The target was a DUF1802 family protein from Halobacteria.

Target sequence: MSDAATAESEPTPALKERAGVVSALLEGAQTVLVRHPTLDPGTIDERFVLYPAYSHQNPDRYQDRYEGYYHRASTKPDAGIPIRGVADVRAEYTVSSDEVEALATQYVYTPDGLRDKYDPDDDLRVLLLRVRELESPRLIEERGSYRGCRAWIDLESDAGIDPEAATPVLDDATFAERRAAVRDALE

Starting binder sequence: GLNTEELEEAGLTYDDFAYMLDYLQEDPEIEIQDFVEAGLITEEQARAVRRLLEAYLRRRERRARQ

Predicted structure:
């Protein structure tokens, strides 16, 4: 006697990423994320929600032609946090810090802007993402559990996010070209 | 490379550390203890973050001299 039970979902893993980068992912200007390889290979969720973080963005990290992503995404909306996208991890690569430059067509930061937070002697992990956009943005309340200095969070089940309702932002042919470009730049 | 073992044992990821760096790099008056006082991280986590930050800054300084 309750359809609510089928609408309730498990907590949904989310990555708090700078809002300009989230916008770039949603527009298809960016197809990869560069992370540190400290996590075990099996601990990164294969699917996660893109949670835009508006504070403490640095315009100097952006390639000149992509600086508009910073400017358009610099202010948090009064109505709440707009959840617009989900990412599916389609491939994972280990790269040297120098190899990050070879991927500059796949991300909107400069190579130095990406590498600045990492030790140049460390390898980095590159995640190739299939980004999908929700039919309509889901505005969620910024809770204490989402606020703070953690990058990976779980959205509560009442956030109402349905990842299955999202559709790819790039068509299959374009995504296949991006995947091939990443592989070719690294191999 | 940077040793992240203490950070991970304290329940943080390098992504968390990188996220905190944005705060620390943008505002020189922000200190890691401010995160503790705000309840965002524990004292144990703060110790791990301080040690990693010190190592990160030493390596960044060496690179800048080359």
């Amino acid at each position: 006697m309750s359809d609510a039970a089928t609408a309730e979902s498990e907590p949904t893993p989310a990555l708090k990423e700078r809002a300009g980068v989230v916008s770039a992912l949603l527009e298809g200007a960016q197809t990869v994320l560069v992370r540190h390889p400290t996590l075990d290979p099996g601990t990164i969720d294969e699917r996660f929600v893109l949670y835009p973080a508006y504070s403490h963005q640095n315009p100097d990290r952006y390639q000149d032609r992509y600086e508009g992503y910073y400017h358009r995404a610099s202010t948090k909306p009064d109505a709440g946090i707009p959840i617009r996208g989900v990412a599916d991890v389609r491939a994972e690569y280990t790269v040297s810090s120098d190899e990050v430059e070879a991927l500059a067509t796949q991300y909107v930061y400069t190579p130095d802007g990406l590498r600045d937070k990492y030790d140049p002697d460390d390898d980095l992990r590159v995640l190739l993402l299939r980004v999908r956009e929700l039919e309509s943005p889901r505005l969620i309340e910024e809770r204490g559990s989402y606020r703070g200095c953690r990058a990976w969070i779980d959205l509560e089940s009442d956030a109402g996010i349905d990842p299955e309702a999202a559709t790819p932002v790039l068509d299959d042919a374009t995504f296949a070209e991006r995947r091939a470009a990443v592989r070719d730049a690294l191999e | 490379g940077l040793n992240t073992e203490e950070l991970e044992e304290a329940g943080l990821t390098y992504d968390d550390f990188a996220y905190m760096l944005d705060y620390l790099q943008e505002d020189p008056e922000i200190e890691i203890q401010d995160f503790v006082e705000a309840g965002l991280i524990t004292e144990e986590q703060a110790r791990a973050v301080r040690r990693l930050l010190e190592a990160y800054l030493r390596r960044r300084e060496r690179r800048a001299r080359q």

All structures and binding outcomes described here are computational predictions, untested by experiment.

## Variant 1: Leu40 to Arg

Changing the binder's loop residue Leu40 to Arg raised predicted affinity over the starting design. Leucine had rested against target Gly148 and Cys149; arginine kept only Gly148 and brought its positive charge near target Arg147. Binder Glu8 and Glu26 also lost contacts, so the gain had no evident explanation. This variant became the running best.

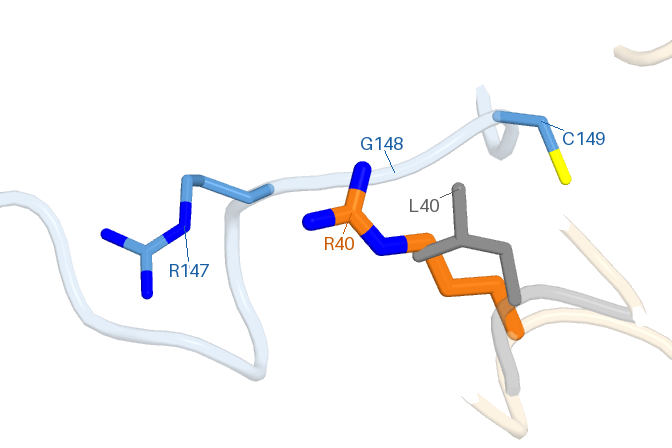
Leu40 to Arg near target Arg147, Gly148 and Cys149, with the old side chain gray, the new one orange and target residues blue. Dashes in these pictures mark polar contacts in a single prediction; the text counts only contacts that most of the models share.

## Variant 2: Asp16 to Ile

The Asp16 to Ile change, in the binder's second helix, was predicted to hurt binding severely. Aspartate had formed a salt bridge with target Arg150 and a hydrogen bond to the backbone of target Ala151. Isoleucine can do neither, which may be why no reliable complex was obtained. The mutation was dropped.

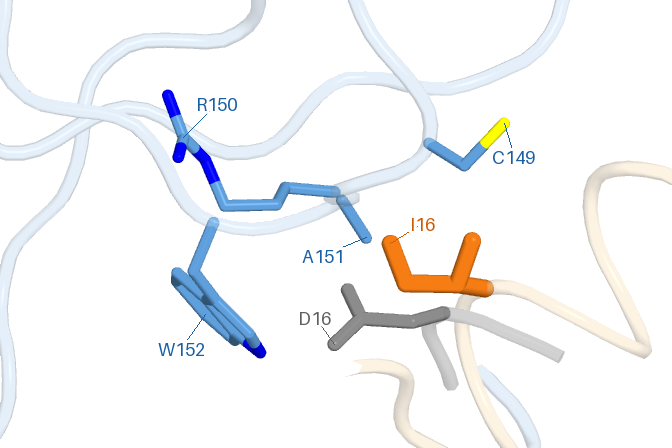
Asp16 to Ile near target Arg150, Ala151 and Trp152.

## Variant 3: Ala18 to Tyr

Ala18 to Tyr, also in the second helix, was likely to be highly detrimental relative to the running best. Tyrosine kept alanine's contact and backbone hydrogen bond with target Lys117 and also reached target His36 and Tyr118. However, binder Tyr14 lost its hydrogen bond to Lys117, and binder Leu2 left target Asp119. The large ring may have disturbed its neighbours, and alanine was retained.

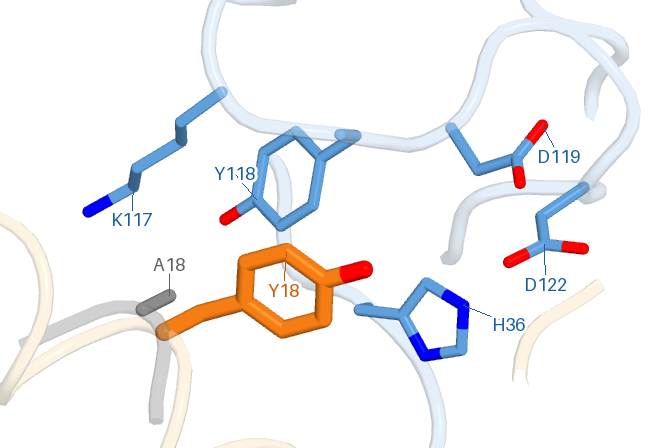
Ala18 to Tyr near target His36, Lys117 and Tyr118.

## Variant 4: Tyr14 to Ile

Replacing Tyr14 with Ile in the second helix left predicted affinity far lower. Tyrosine had lain against target His36 and Tyr118 while hydrogen bonding to the backbone of target Lys117. Isoleucine touched only target His36 and Thr38, and binder Ala18 lost its hold on Lys117. Tyrosine's reach and hydroxyl probably helped seat the helix, and it was kept.

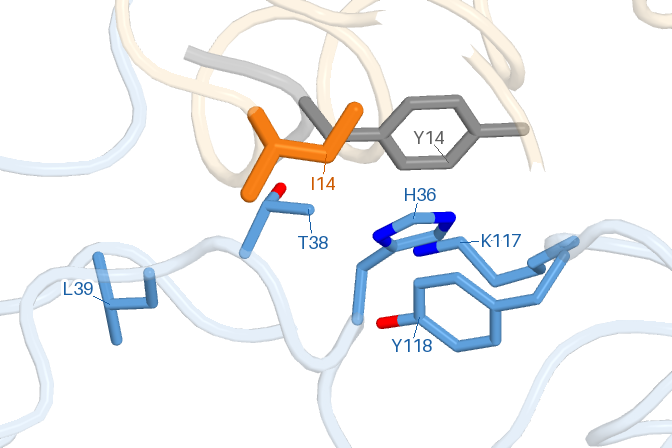
Tyr14 to Ile near target His36, Thr38, Lys117 and Tyr118.

## Variant 5: Asp22 to Trp and Tyr56 to Arg

Together, Asp22 to Trp in the second helix and Tyr56 to Arg in the fourth greatly hurt predicted binding. Aspartate had formed salt bridges with target Arg18, Arg61 and Lys117, while tyrosine had contacted target Asp116 and Lys117. The variant could not be placed on the target with confidence. Removing an acid and adding a base beside this positive cluster were both plausible causes, and neither mutation was kept.

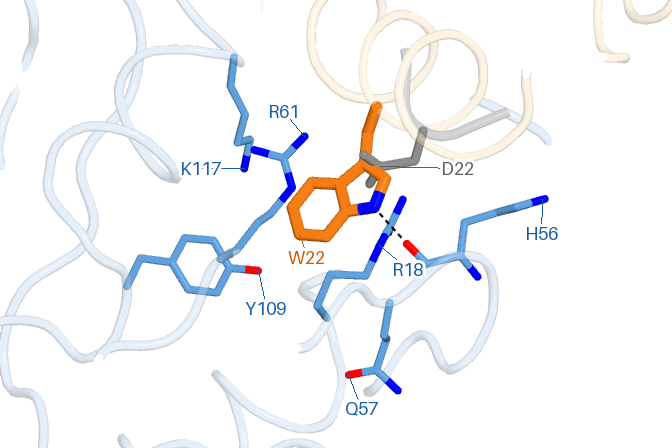
Asp22 to Trp near target Arg18, Arg61 and Lys117.

## Variant 6: Tyr19 to Phe and Arg63 to Ile

Tyr19 to Phe in the second helix, with Arg63 to Ile in the fourth, was predicted to be beneficial. Phenylalanine preserved tyrosine's contacts with target Lys16, Arg18, Ala53 and Cys149, added target Ala151, and hydrogen bonded through its backbone to Arg18. Isoleucine, like arginine before it, lay against target Pro120. Less polar side chains may have suited both sites, though their contributions were not separated. Both entered the running best.

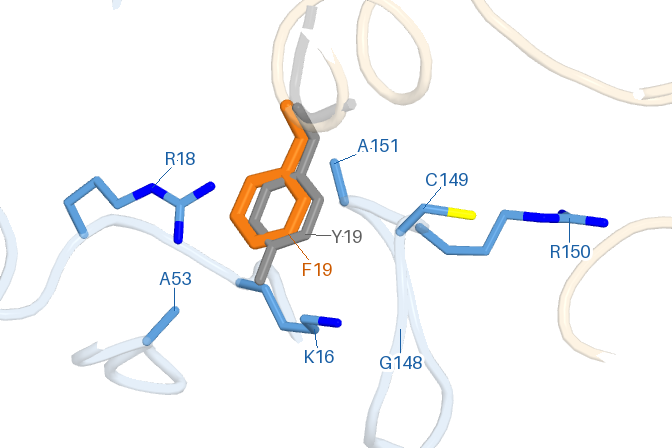
Tyr19 to Phe near target Lys16, Arg18, Ala53, Cys149 and Ala151.

## Variant 7: Glu8 to Phe and Ala18 to Leu

Combining Glu8 to Phe in the first helix with Ala18 to Leu lowered predicted affinity. Phenylalanine reached target His36 and Thr38, where glutamate had made no stable contact. Leucine touched target Lys117 and Tyr118, but alanine's backbone hydrogen bond to Lys117 disappeared, as did that from binder Phe19 to target Arg18. This was consistent with crowding at position 18, although Phe8 could also have contributed. Both were discarded.

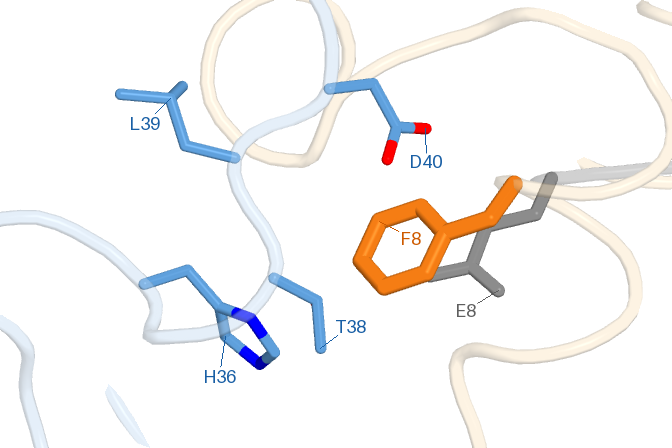
Glu8 to Phe near target His36, Thr38 and Leu39.

## Variant 8: Gly11 to Ala and Tyr14 to Ile

The paired changes Gly11 to Ala and Tyr14 to Ile were predicted to hurt binding badly. Binder loop residue 11 only grazed target Arg150 in either form. Ile14 this time kept contact with target His36 and Tyr118, but again lacked the hydrogen bond to the target Lys117 backbone, and binder Asp15 lost its bond to target Trp152. Since Ile14 alone had been very damaging, it was the likelier cause. Neither was carried forward.

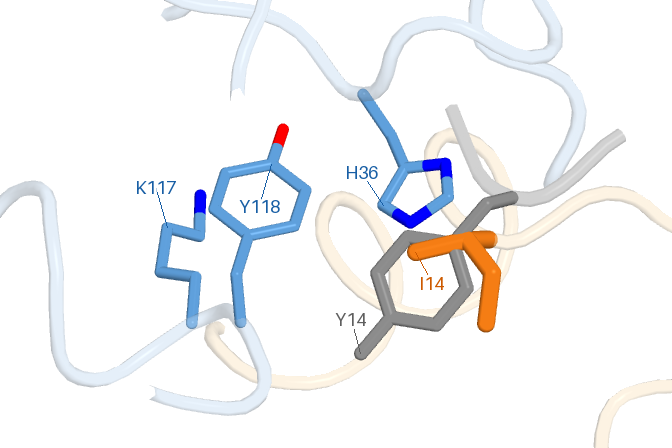
Tyr14 to Ile near target His36, Lys117 and Tyr118.

## Variant 9: Ala18 to Ser and Phe19 to Ser

Ala18 to Ser with Phe19 to Ser was likely to be strongly detrimental to binding. No dependable binding arrangement emerged. Alanine had sat against target Lys117, and phenylalanine had spanned a patch including target Arg18, Ala53 and Cys149. A small polar serine would presumably leave that patch unfilled, though Ser18 may have shared the blame. The running best was unchanged.

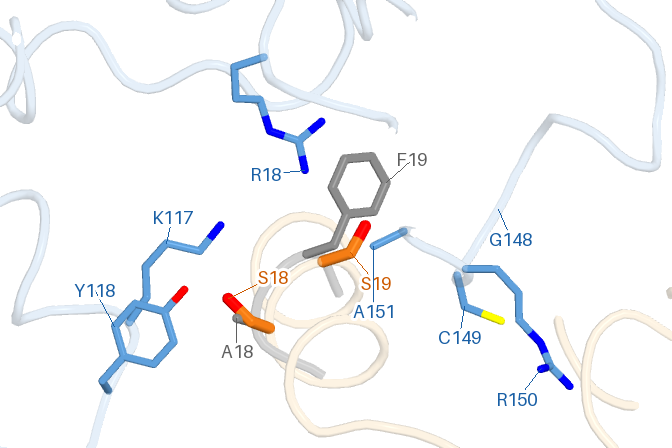
Ala18 to Ser and Phe19 to Ser near target Arg18, Lys117, Cys149 and Ala151.

## Variant 10: Tyr56 to Phe

Tyr56 to Phe left predicted affinity about where it was. The binder's fourth helix lost its contact and hydrogen bond from this position to target Asp116, but the ring stayed against target Lys117 and now met target Tyr118. The hydroxyl therefore seemed dispensable when the ring remained. With no clear gain, tyrosine stayed.

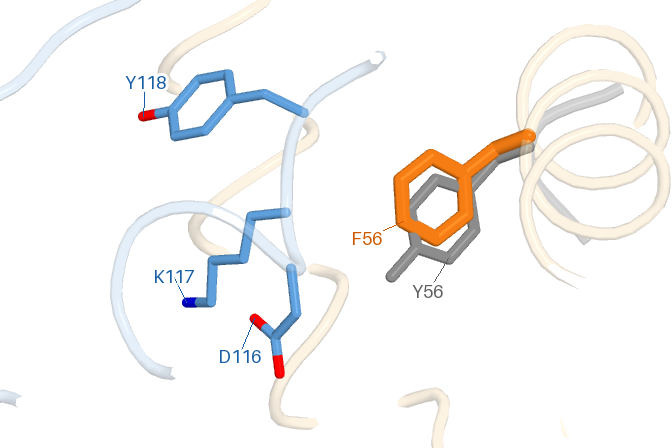
Tyr56 to Phe near target Asp116, Lys117 and Tyr118.

## Variant 11: Asp16 to Asn

The Asp16 to Asn change hurt predicted binding. Asparagine touched target Cys149, giving up aspartate's contact with target Arg150 and hydrogen bond to the target Ala151 backbone. The neighbouring binder residues Asp15 and Phe19 also lost interactions. Because even this similarly shaped neutral residue fell short, though by less than isoleucine, the negative charge probably mattered. Aspartate was retained.

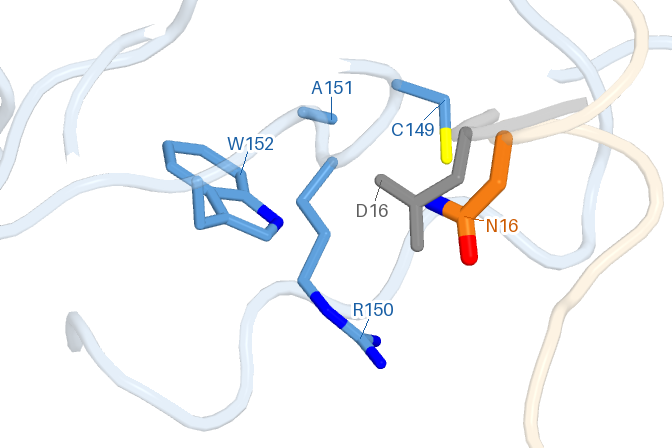
Asp16 to Asn near target Cys149, Arg150 and Ala151.

## Variant 12: Thr4 to Ser and Arg40 to Lys

Thr4 to Ser and Arg40 to Lys, both in binder loops, were together predicted to be roughly neutral. Residue 4 remained at the fringe of target His36. Lysine kept contact with target Gly148, moved away from target Arg147 and hydrogen bonded to the backbone of target Gly144. Either long basic side chain appeared acceptable there, and neither mutation was adopted.

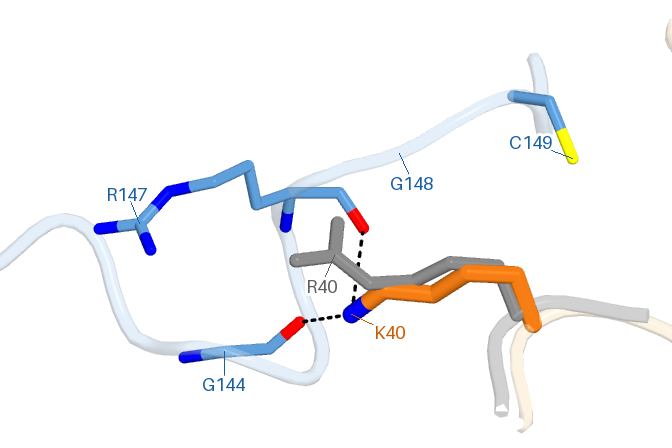
Arg40 to Lys near target Gly144, Arg147 and Gly148.

## Variant 13: Gly11 to Trp and Ala18 to Gln

Introducing Gly11 to Trp with Ala18 to Gln left predicted affinity much lower. The complex was too uncertain for new contacts to be assigned. Both mutations added bulk, one in a loop skirting target Arg150 and the other where alanine had nestled against target Lys117. Either could have obstructed the fit, and both were dropped.

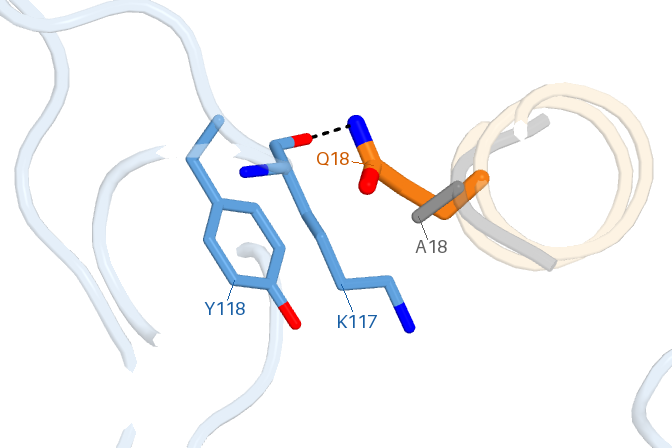
Ala18 to Gln near target Lys117 and Tyr118.

## Variant 14: Asp15 to Tyr and Phe35 to Ala

Asp15 to Tyr in the second helix, with Phe35 to Ala in the third, sharply hurt predicted binding. Aspartate had contacted target Arg35 and hydrogen bonded to target Trp152. Tyrosine stayed by Arg35, reached target Leu15 and Ala151, and bonded to target Glu17 instead. Alanine scarcely reached target Cys149, which phenylalanine had contacted. Losing the acid or the large hydrophobic side chain could each have been responsible, and neither change was kept.

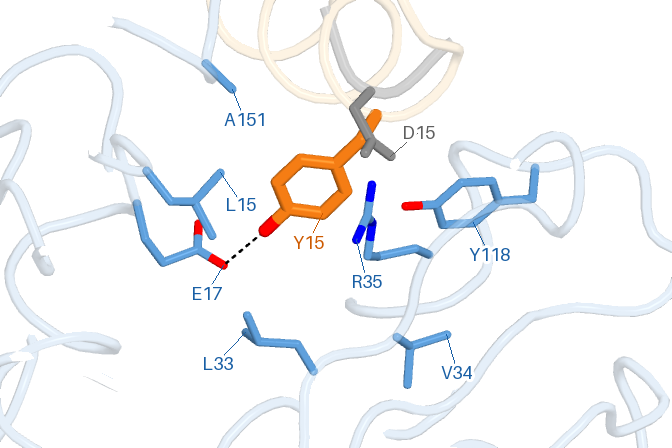
Asp15 to Tyr near target Leu15, Glu17, Arg35 and Ala151.

## Variant 15: Glu9 to Leu and Phe35 to Leu

Glu9 to Leu in the first helix, with Phe35 to Leu, was likely to be about neutral for binding. Binder residue 9 had no persistent target contact before or after. Leu35, like Ala35, only brushed target Cys149, suggesting that this contact was dispensable and that its loss alone did not explain the previous variant. The running best stood.

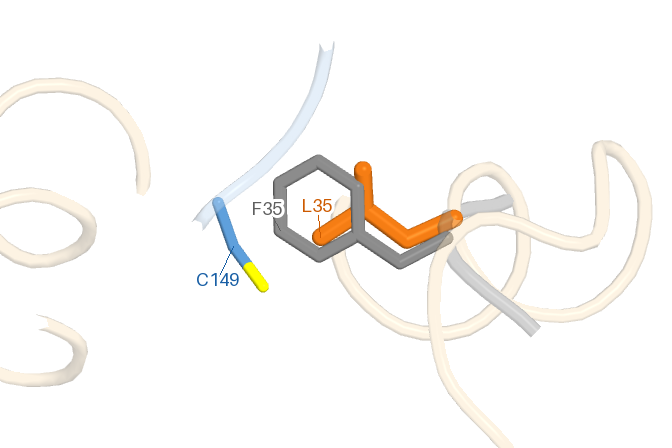
Phe35 to Leu near target Cys149.

## Variant 16: Met20 to Phe and Gln45 to Glu

Met20 to Phe in the second helix, with Gln45 to Glu in the fourth, raised predicted affinity. Phenylalanine took over methionine's contact with target Cys149, which binder Leu12 and Ile41 now also touched in place of Phe19 and Phe35. Glutamate formed a salt bridge with target Arg150, which glutamine had hardly reached. Charge pairing and repacking could both have helped, and both mutations joined the running best.

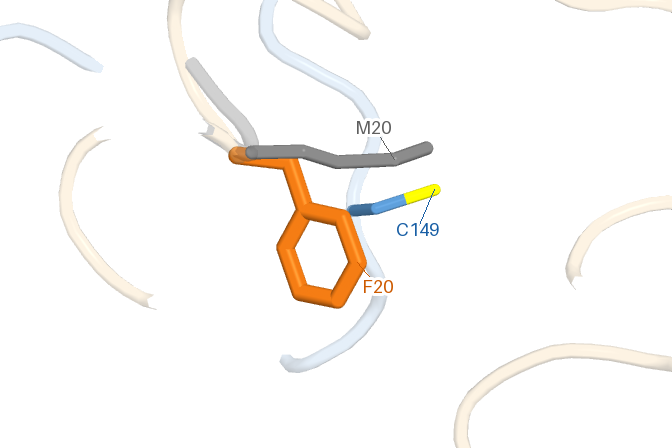
Met20 to Phe near target Cys149.

## Variant 17: Tyr14 to Gln and Asp15 to Ser

Changing Tyr14 to Gln and Asp15 to Ser was predicted to hurt binding greatly. Glutamine hydrogen bonded to target His36 but lost tyrosine's interactions with target Lys117 and Tyr118. Serine met target Thr38 and Leu39, abandoning aspartate's contact with target Arg35 and hydrogen bonds to His36 and target Trp152. The new polar contacts apparently could not replace the old ones, and neither mutation was kept.

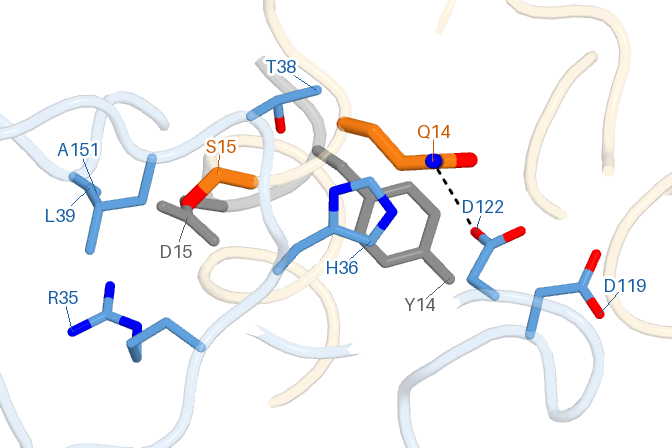
Tyr14 to Gln and Asp15 to Ser near target Arg35, His36, Thr38 and Leu39.

## Final design and the target's preferences

The best design overall was variant 16, carrying Tyr19 to Phe, Met20 to Phe, Leu40 to Arg, Gln45 to Glu and Arg63 to Ile. Its interface was modelled with confidence, and its predicted binding was far better than at the start.

Final binder sequence: GLNTEELEEAGLTYDDFAFFLDYLQEDPEIEIQDFVEAGRITEEEARAVRRLLEAYLRRRERIARQ

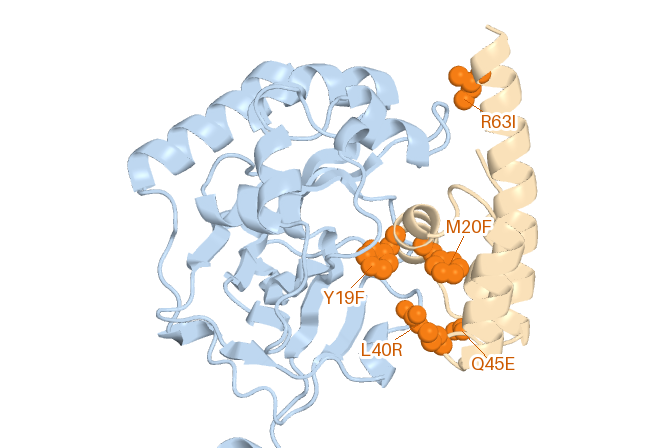
The final complex, with the target pale blue, the binder pale orange and side chains that differ from the start shown as orange spheres.

The predictions favored an interface carried by the binder's second helix. The clearest preferences, from single mutations, were for Tyr14 reaching the target Lys117 backbone, an acidic Asp16 beside target Arg150 and Ala151, and a small Ala18 against Lys117. Paired mutations gave less direct support for Asp15 by target Arg35 and Trp152, an aromatic ring at 19, and Asp22 among target Arg18, Arg61 and Lys117.

Around this core, the predictions favored Phe20 near target Cys149 together with Glu45 facing Arg150, and Ile63 on target Pro120 in combination with Phe19. They accepted arginine or lysine at binder position 40 and tyrosine or phenylalanine at 56. They argued against removing acids that faced the target's basic residues, replacing the rings at 14 and 19 with smaller side chains, or enlarging residue 18, even when doing so added contacts.